A protein surface that mixes charged side chains with exposed nonpolar ones poses a double problem: a binder must cover the nonpolar groups without stripping water from the charges and leaving them unpaired. The site considered here, on the putative ribosomal N-acetyltransferase YdaF from Bacteroidota, was such a surface, and a 71-residue minibinder was varied against it. All structures and changes in binding reported here were predicted, and none was measured.

The target sequence was: MNSIENFQELETNRLRLRRLEEIDWPMILYLRSDKEVNKYVNRQSAETKEKALAFITKTNNDINNGQLYQWCISLKNSPAMIGNICLWNFSQDRKTAEMGYDLSPEFQGQGIMNEAVKAVLNFGFIQLELDLIEAFTSKRNESSKKLLLRNNFKWNGSRNDPDDPDNLIYEIYKENYRCKP

The starting binder was: GLTEFIEQFRSVTRSYFFSKYRLFILEVTGDPNAKDEIAFLRELVERLKAIHDAFIKAIKESGVISVEDVL

Predicted starting complex, target first:
């Protein structure tokens, strides 16, 4: 499937899910470096403006090559990035992908990520025709676990993340997905 | 009431994280004209953190609501 024909910006009641742009570098740098935001993530490299700009360029190249679908989250009435959500790590048959997301703490507690997750699940199952979407999250991250469960993900206790023993693997299969209520 | 308490917690939480983000950006960019603002924000962020932590403690001690449910 051609990446140019498949990638599209998404819209919800309150949100735009758009391409990352260079102007987003300050929020990208913040989200990748703040200790509170990253308390459940095993990230050790120093972050810089240069790395944030390089991340934007690489991300957009990967989107254009069909290797990644990543959206900057913004409110409809504001161009400012407040978080991001992606589908990545596609299986060889391209029927399984991993969902990742983060949101600036200022905007948490407002149902924003739940709204974004619903839009991306619909895109993944309907547009990309995925069979399975996975999400990895720390066992200590109660907010993320609740978000995943609210969206009908199920924990697979027989799988382990070899790269991070604190991670739980949540799964949702297309047959268990509900496009409308 | 509880509704007012929750709204105050959310307001403090937003102010804390917004101020923390602003301070982060000023320190990273190294703007020489921001020295006074950096000093002000360091003090403000410290005070907001203390208030935010106090709210978190009160919520956990209540046993009625959880932090994750409010945020």
């Amino acid at each position: 499937m051609n990446s140019i024909e498949n990638f599209q910006e998404l819209e919800t009641n309150r949100l735009r899910l758009r391409r990352l742009e260079e102007i987003d570098w300050p929020m990208i740098l913040y989200l990748r470096s703040d200790k509170e935001v990253n308390k459940y993530v095993n990230r050790q490299s120093a972050e810089t403006k240069e790395k944030a700009l390089a991340f934007i360029t690489k991300t957009n190249n990967d989107i254009n090559n069909g290797q990644l679908y990543q959206w900057c989250i913004s409110l409809k009435n504001s161009p400012a990035m407040i978080g991001n959500i992606c589908l990545w790590n596609f299986s060889q048959d391209r029927k399984t992908a991993e969902m990742g997301y983060d949101l600036s703490p200022e905007f948490q507690g407002q149902g924003i990520m739940n709204e974004a997750v619903k839009a991306v699940l619909n895109f993944g199952f309907i547009q990309l025709e995925l069979d399975l979407i996975e999400a990895f999250t720390s066992k200590r991250n109660e907010s993320s676990k609740k978000l995943l469960l609210r969206n009908n993900f199920k924990w697979n206790g027989s799988r382990n993340d070899p790269d991070d023993p604190d991670n739980l693997i949540y799964e949702i299969y297309k047959e268990n997905y509900r496009c409308k209520p | 009431g509880l509704t007012e308490f929750i709204e105050q917690f959310r307001s403090v939480t937003r102010s804390y994280f917004f101020s923390k983000y602003r301070l982060f950006i000023l320190e990273v960019t190294g703007d020489p004209n921001a020295k006074d603002e950096i000093a002000f924000l360091r003090e403000l962020v410290e005070r907001l953190k203390a208030i935010h932590d106090a709210f978190i403690k009160a919520i956990k001690e209540s046993g009625v609501i959880s932090v994750e449910d409010v945020l």

Most of the starting interface lay along the binder's first helix. Its Phe17 rested against target Glu36, Pro105 and Glu106, and its Lys20 paired with target Asp34. Binder Tyr21, Phe24 and Ile25 covered a helical patch formed by target Pro26, Met27, Leu29 and Tyr30, while the binder's C-terminal loop reached target Glu142, Ser143 and Lys146. Each variant was made from, and compared with, the running best, initially this design.

The variant combining Phe17 to Leu with Ile25 to Phe was predicted to bind less strongly. It could not be placed reliably on the target, so the old contacts of Phe17, and that of Ile25 with target Pro26, had no readable counterparts. Either losing one ring or adding the other could have disturbed the fit of the first helix.

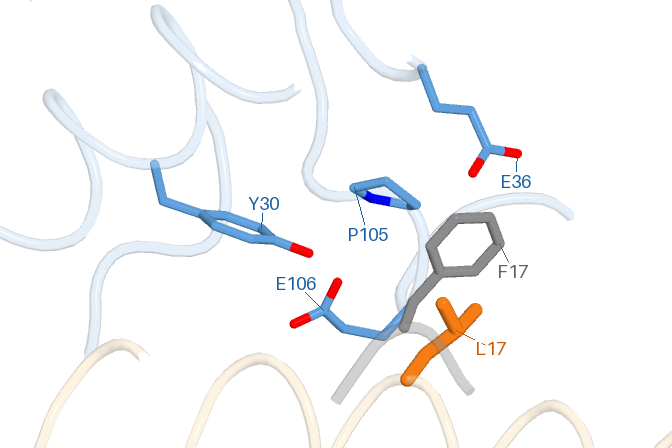
Binder Phe17 to Leu is shown with the old side chain in gray, the new one in orange, and target Tyr30, Glu36, Pro105 and Glu106 in blue. These views use one predicted model apiece and draw its polar contacts as dashes; the discussion ignores those that don't recur across predictions.

Per the model, Lys20 to His probably left recognition of the target intact. The salt bridge to target Asp34 disappeared, the shorter, largely neutral histidine found no lasting partner, and the binder adopted a different pose. That shift made the worth of the bridge itself hard to judge, and the change was not kept.

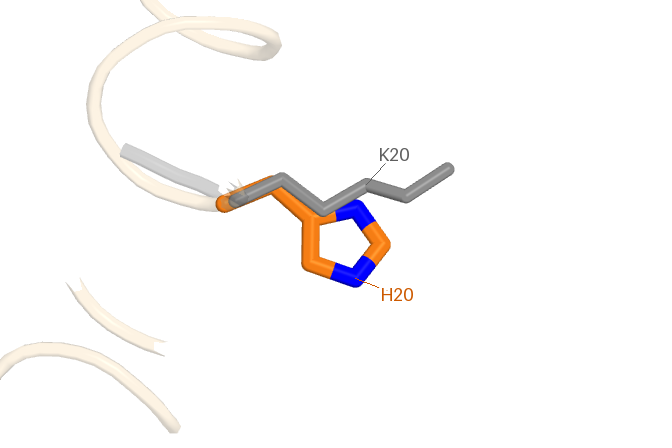
Binder Lys20 to His is shown with the old binder laid onto the new pose, where no target residue is near enough to be drawn.

As for Phe18 to Leu, the binder ended up with about the same predicted affinity. Both side chains leaned from the first helix onto target Glu106, suggesting that the ring offered nothing there that another bulky nonpolar group could not. The starting design remained the running best.

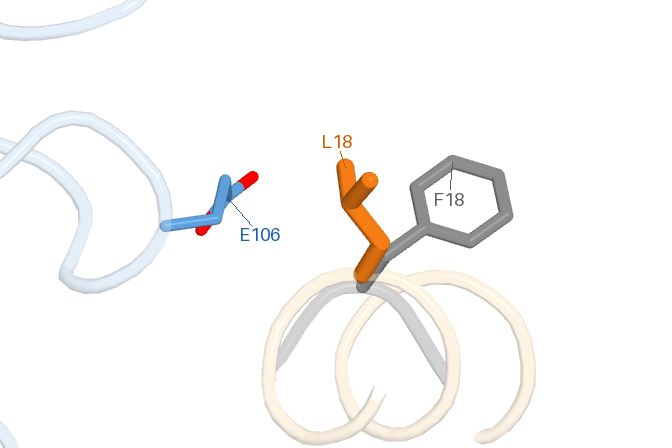
Binder Phe18 to Leu is shown beside target Glu106.

Val70 to Asn registered a fall in predicted affinity. The valine, in the binder's terminal loop, had made no persistent contact with the target, yet with asparagine the placement of the binder became uncertain. The contacts did not explain this result.

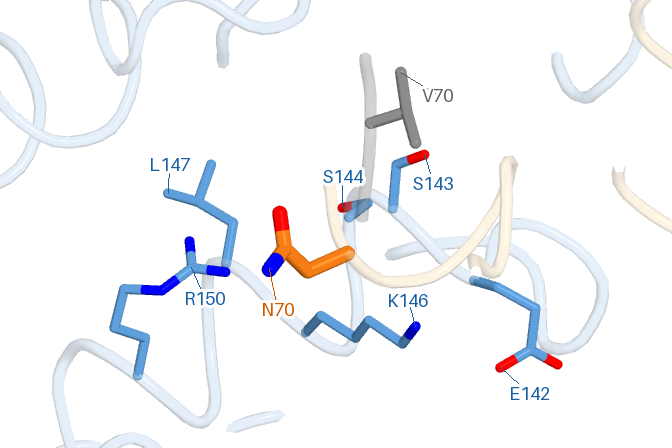
Binder Val70 to Asn is laid onto the earlier design's pose, near target Glu142, Ser143, Ser144, Lys146, Leu147 and Arg150.

With Arg14 to Lys, the predicted affinity of the running best was retained. The arginine, on the first helix, had only grazed target Glu106 and Gln110, and the lysine grazed Glu106 alone. Exchanging one positive side chain for another at the rim apparently mattered little, and arginine stayed.

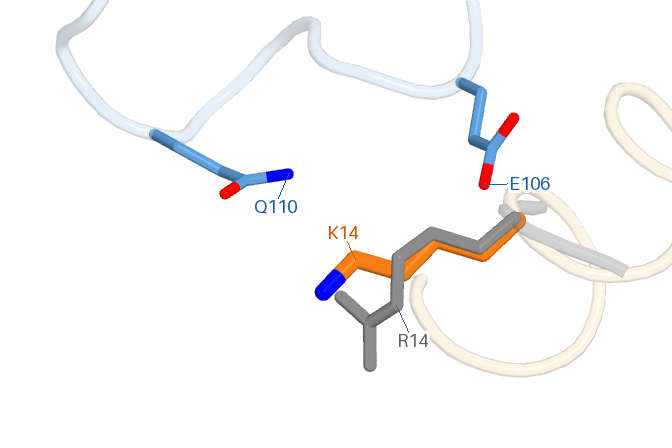
Binder Arg14 to Lys is shown with target Glu106 and Gln110.

The Phe17 to Ile variant was predicted to bind less strongly. Where the phenylalanine had lain against target Glu36, Pro105 and Glu106, isoleucine gave no dependable arrangement of the complex. Because this change came alone, it indicated that nonpolar character was insufficient at position 17. A broad, flat ring plausibly covered the proline and the methylene groups of the glutamates better than a short, branched chain could.

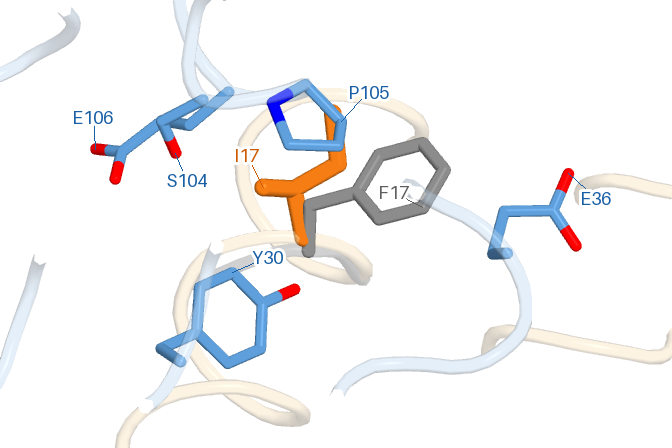
Binder Phe17 to Ile is laid onto the earlier design's pose, among target Tyr30, Glu36, Ser104, Pro105 and Glu106.

According to the model, Tyr21 to Leu together with Thr29 to Trp probably impaired recognition. On the first helix, the tyrosine had sat against target Met27 and Tyr30, and the threonine had just reached target Trp25. No trustworthy geometry emerged for the variant, and the loss of a central ring could not be separated from the added bulk at the edge.

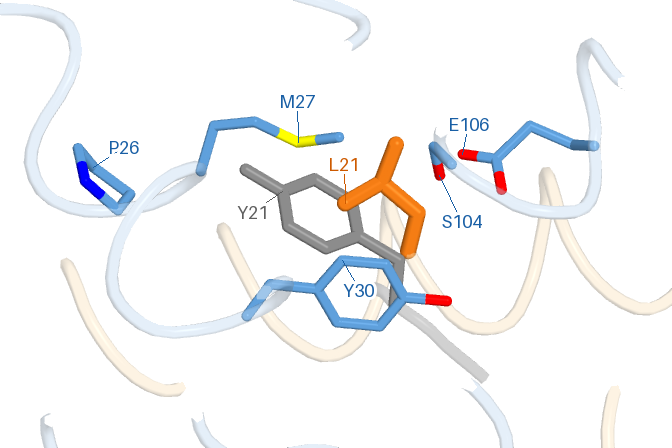
Binder Tyr21 to Leu is shown with target Pro26, Met27, Tyr30, Ser104 and Glu106.

As for Phe17 to Arg with Leu71 to Asp, the binder was predicted to bind worse, and its position was left unresolved. Arginine might seem suited to target Glu36 and Glu106, but it replaced the ring that had also covered Pro105. The aspartate meanwhile put a charge where the terminal leucine had brushed target Gln108 and Gly109. Either change could have been responsible.

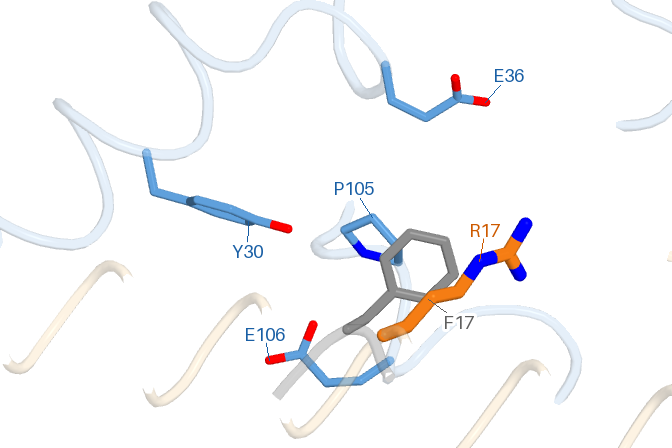
Binder Phe17 to Arg is shown with target Tyr30, Glu36, Pro105 and Glu106.

Arg14 to Met, paired with Phe17 to Lys, registered a drop in computed affinity. The pair in effect moved a positive charge from the rim, near target Glu106 and Gln110, into the place of the ring, and no well-defined complex resulted. Although confounded by the methionine, the outcome again gave no sign that attraction to the glutamates could substitute for aromatic packing.

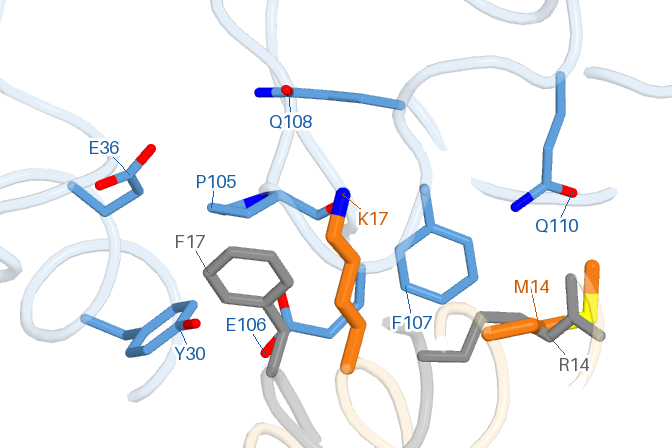
Binder Arg14 to Met and Phe17 to Lys are shown with target residues including Glu36, Pro105, Glu106 and Gln110.

With Phe24 to Leu and Val28 to Tyr, predicted affinity diminished relative to the running best. The phenylalanine had covered target Leu29 and Tyr30, whereas the valine had only skimmed Leu29. Removing one ring and adding another a turn along the helix left the binder without a reliable pose, perhaps through lost packing, crowding or both.

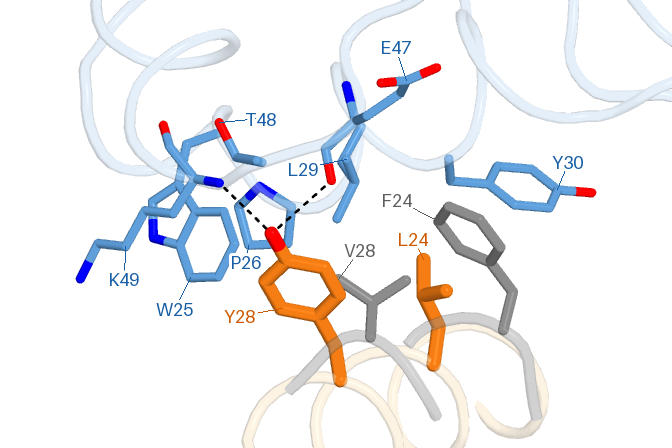
Binder Phe24 to Leu and Val28 to Tyr are shown with target residues including Trp25, Pro26, Leu29 and Tyr30.

The Phe18 to Gly variant was predicted to bind far more strongly, and it replaced the starting design as the running best. Contact between position 18 and target Glu106 became slight, while binder Tyr21 gained a hydrogen bond to the backbone of target Met27. Glycine usually destabilizes a helix, but here removing the side chain may have let the helix settle more favorably or left the glutamate better hydrated. Either reading fitted the neutral result with leucine, which was still bulky and nonpolar.

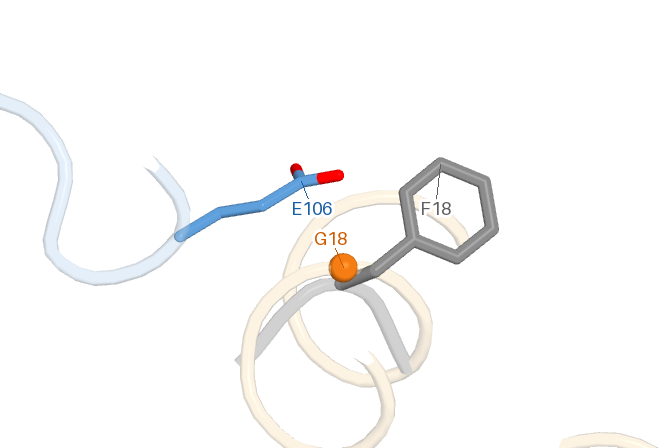
Binder Phe18 to Gly is shown beside target Glu106.

Per the model, Phe17 to Asn with Asp69 to Glu probably impaired recognition. The asparagine still met target Pro105 and Glu106 but no longer lay against Glu36. In the terminal loop, the aspartate's salt bridge to target Lys146 gave way to a glancing contact, despite the conserved charge. Binder Lys20 also lost its bridge to target Asp34, and a new contact between binder Phe24 and target Ser33 apparently did not compensate. Neither change was kept.

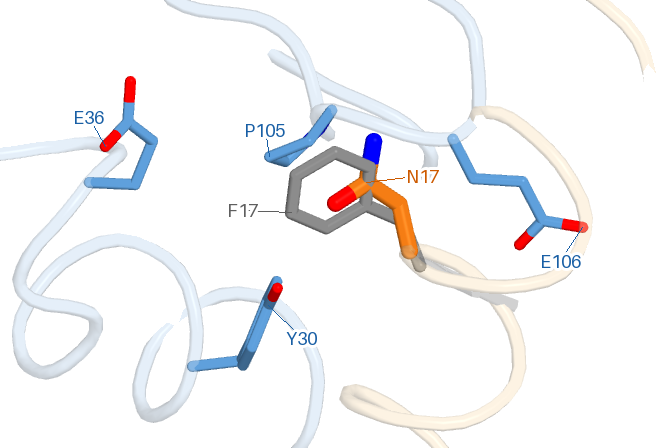
Binder Phe17 to Asn is shown with target Tyr30, Glu36, Pro105 and Glu106.

As for Thr13 to His with Glu68 to Ser, the binder ended up binding far better in the prediction, and both changes were carried forward. On the first helix, where threonine had lacked a stable partner, histidine formed hydrogen bonds to target Gln108 and the backbone of target Pro105. In the loop, the glutamate had lain against target Glu142, whereas serine met Glu142, Ser143 and Lys146 and formed a hydrogen bond to the lysine. Binder Leu71 also settled against target Gln108. The new hydrogen bonds and relief of repulsion between the glutamates were plausible contributors, but neither change was tested alone.

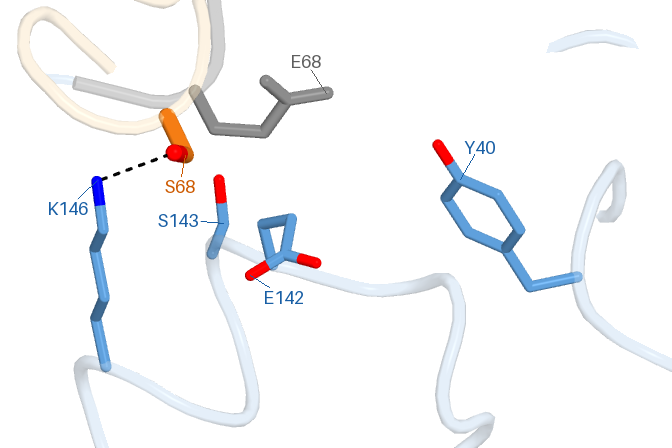
Binder Glu68 to Ser is shown with target Tyr40, Glu142, Ser143 and Lys146.

Phe17 to Tyr registered essentially no shift in predicted affinity. Tyrosine preserved the contacts with target Glu36, Pro105 and Glu106, supporting the inference that the aromatic ring was what mattered. Its hydroxyl brought no evident benefit, and phenylalanine was retained.

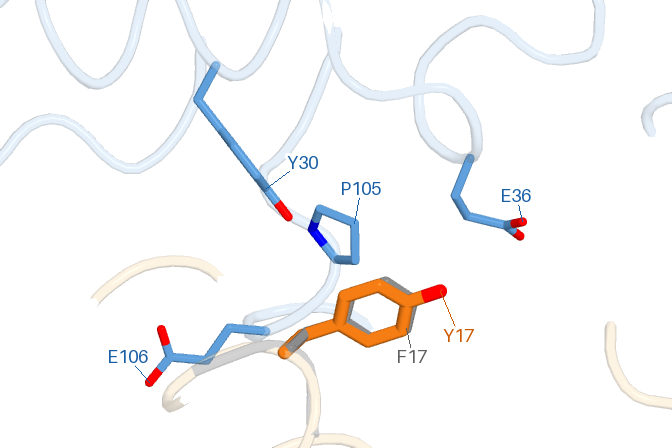
Binder Phe17 to Tyr is shown with target Tyr30, Glu36, Pro105 and Glu106.

With Ile25 to Val and Lys60 to Glu, predicted affinity improved over the running best, and both changes were kept. The smaller valine touched target Pro26 only lightly where isoleucine had pressed against it, and binder Tyr16 gained contact with target Glu36. Position 60, on the second helix, had no lasting target contact before or after. A small reseating of the first helix was possible, but the contacts did not establish which change helped.

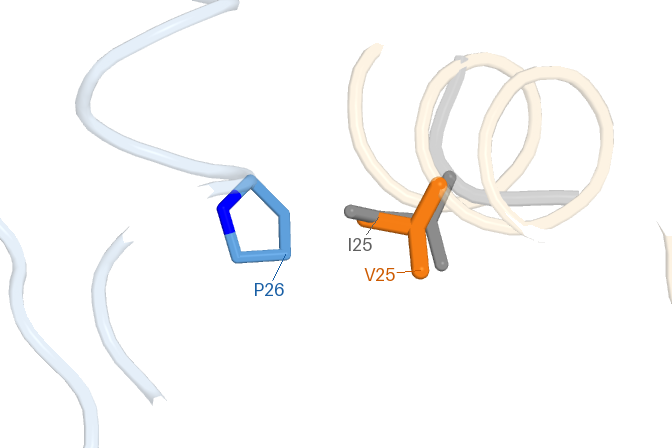
Binder Ile25 to Val is shown beside target Pro26.

This variant was the best overall, with a confidently modelled interface and far better predicted binding than the start. It carried Thr13 to His, Phe18 to Gly, Ile25 to Val, Lys60 to Glu and Glu68 to Ser.

Its sequence was: GLTEFIEQFRSVHRSYFGSKYRLFVLEVTGDPNAKDEIAFLRELVERLKAIHDAFIKAIEESGVISVSDVL

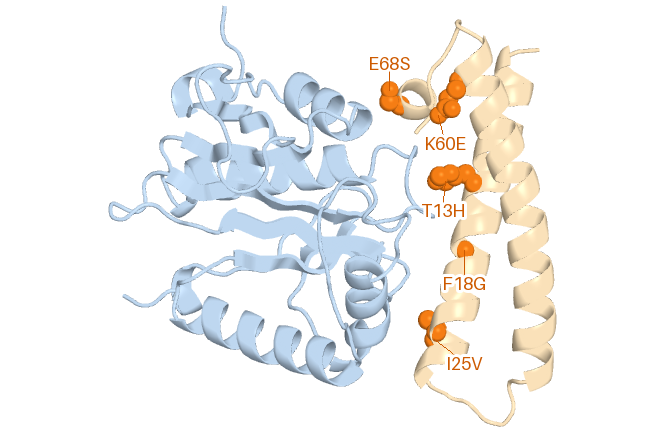
The whole final complex is shown with the target in pale blue, the binder in pale orange, and the side chains that differ from the start as orange spheres.

Taken together, the predictions favored a binder helix with an aromatic face: phenylalanine or tyrosine at position 17 against target Glu36, Pro105 and Glu106, with binder Tyr21 and Phe24 over the target helix around Tyr30. The case was firmest at position 17, since the other two were altered only in paired changes. Polar partners surrounded this face in the best design, with binder His13 bonded to target Pro105 and Gln108, binder Tyr16 to target Glu36, and binder Lys20 bridging target Asp34 and Glu36. In the terminal loop, the favored arrangement was a small, neutral Ser68 and an acidic Asp69, both engaging target Lys146. The predictions also favored glycine over a bulky nonpolar residue at binder position 18 and, less certainly, valine at 25. They argued against aliphatic, charged or small polar replacements for the ring at 17, against trading the rings at 21 and 24 for bulk farther along the helix, and against asparagine in place of Val70, even though that valine made no steady contact with the target.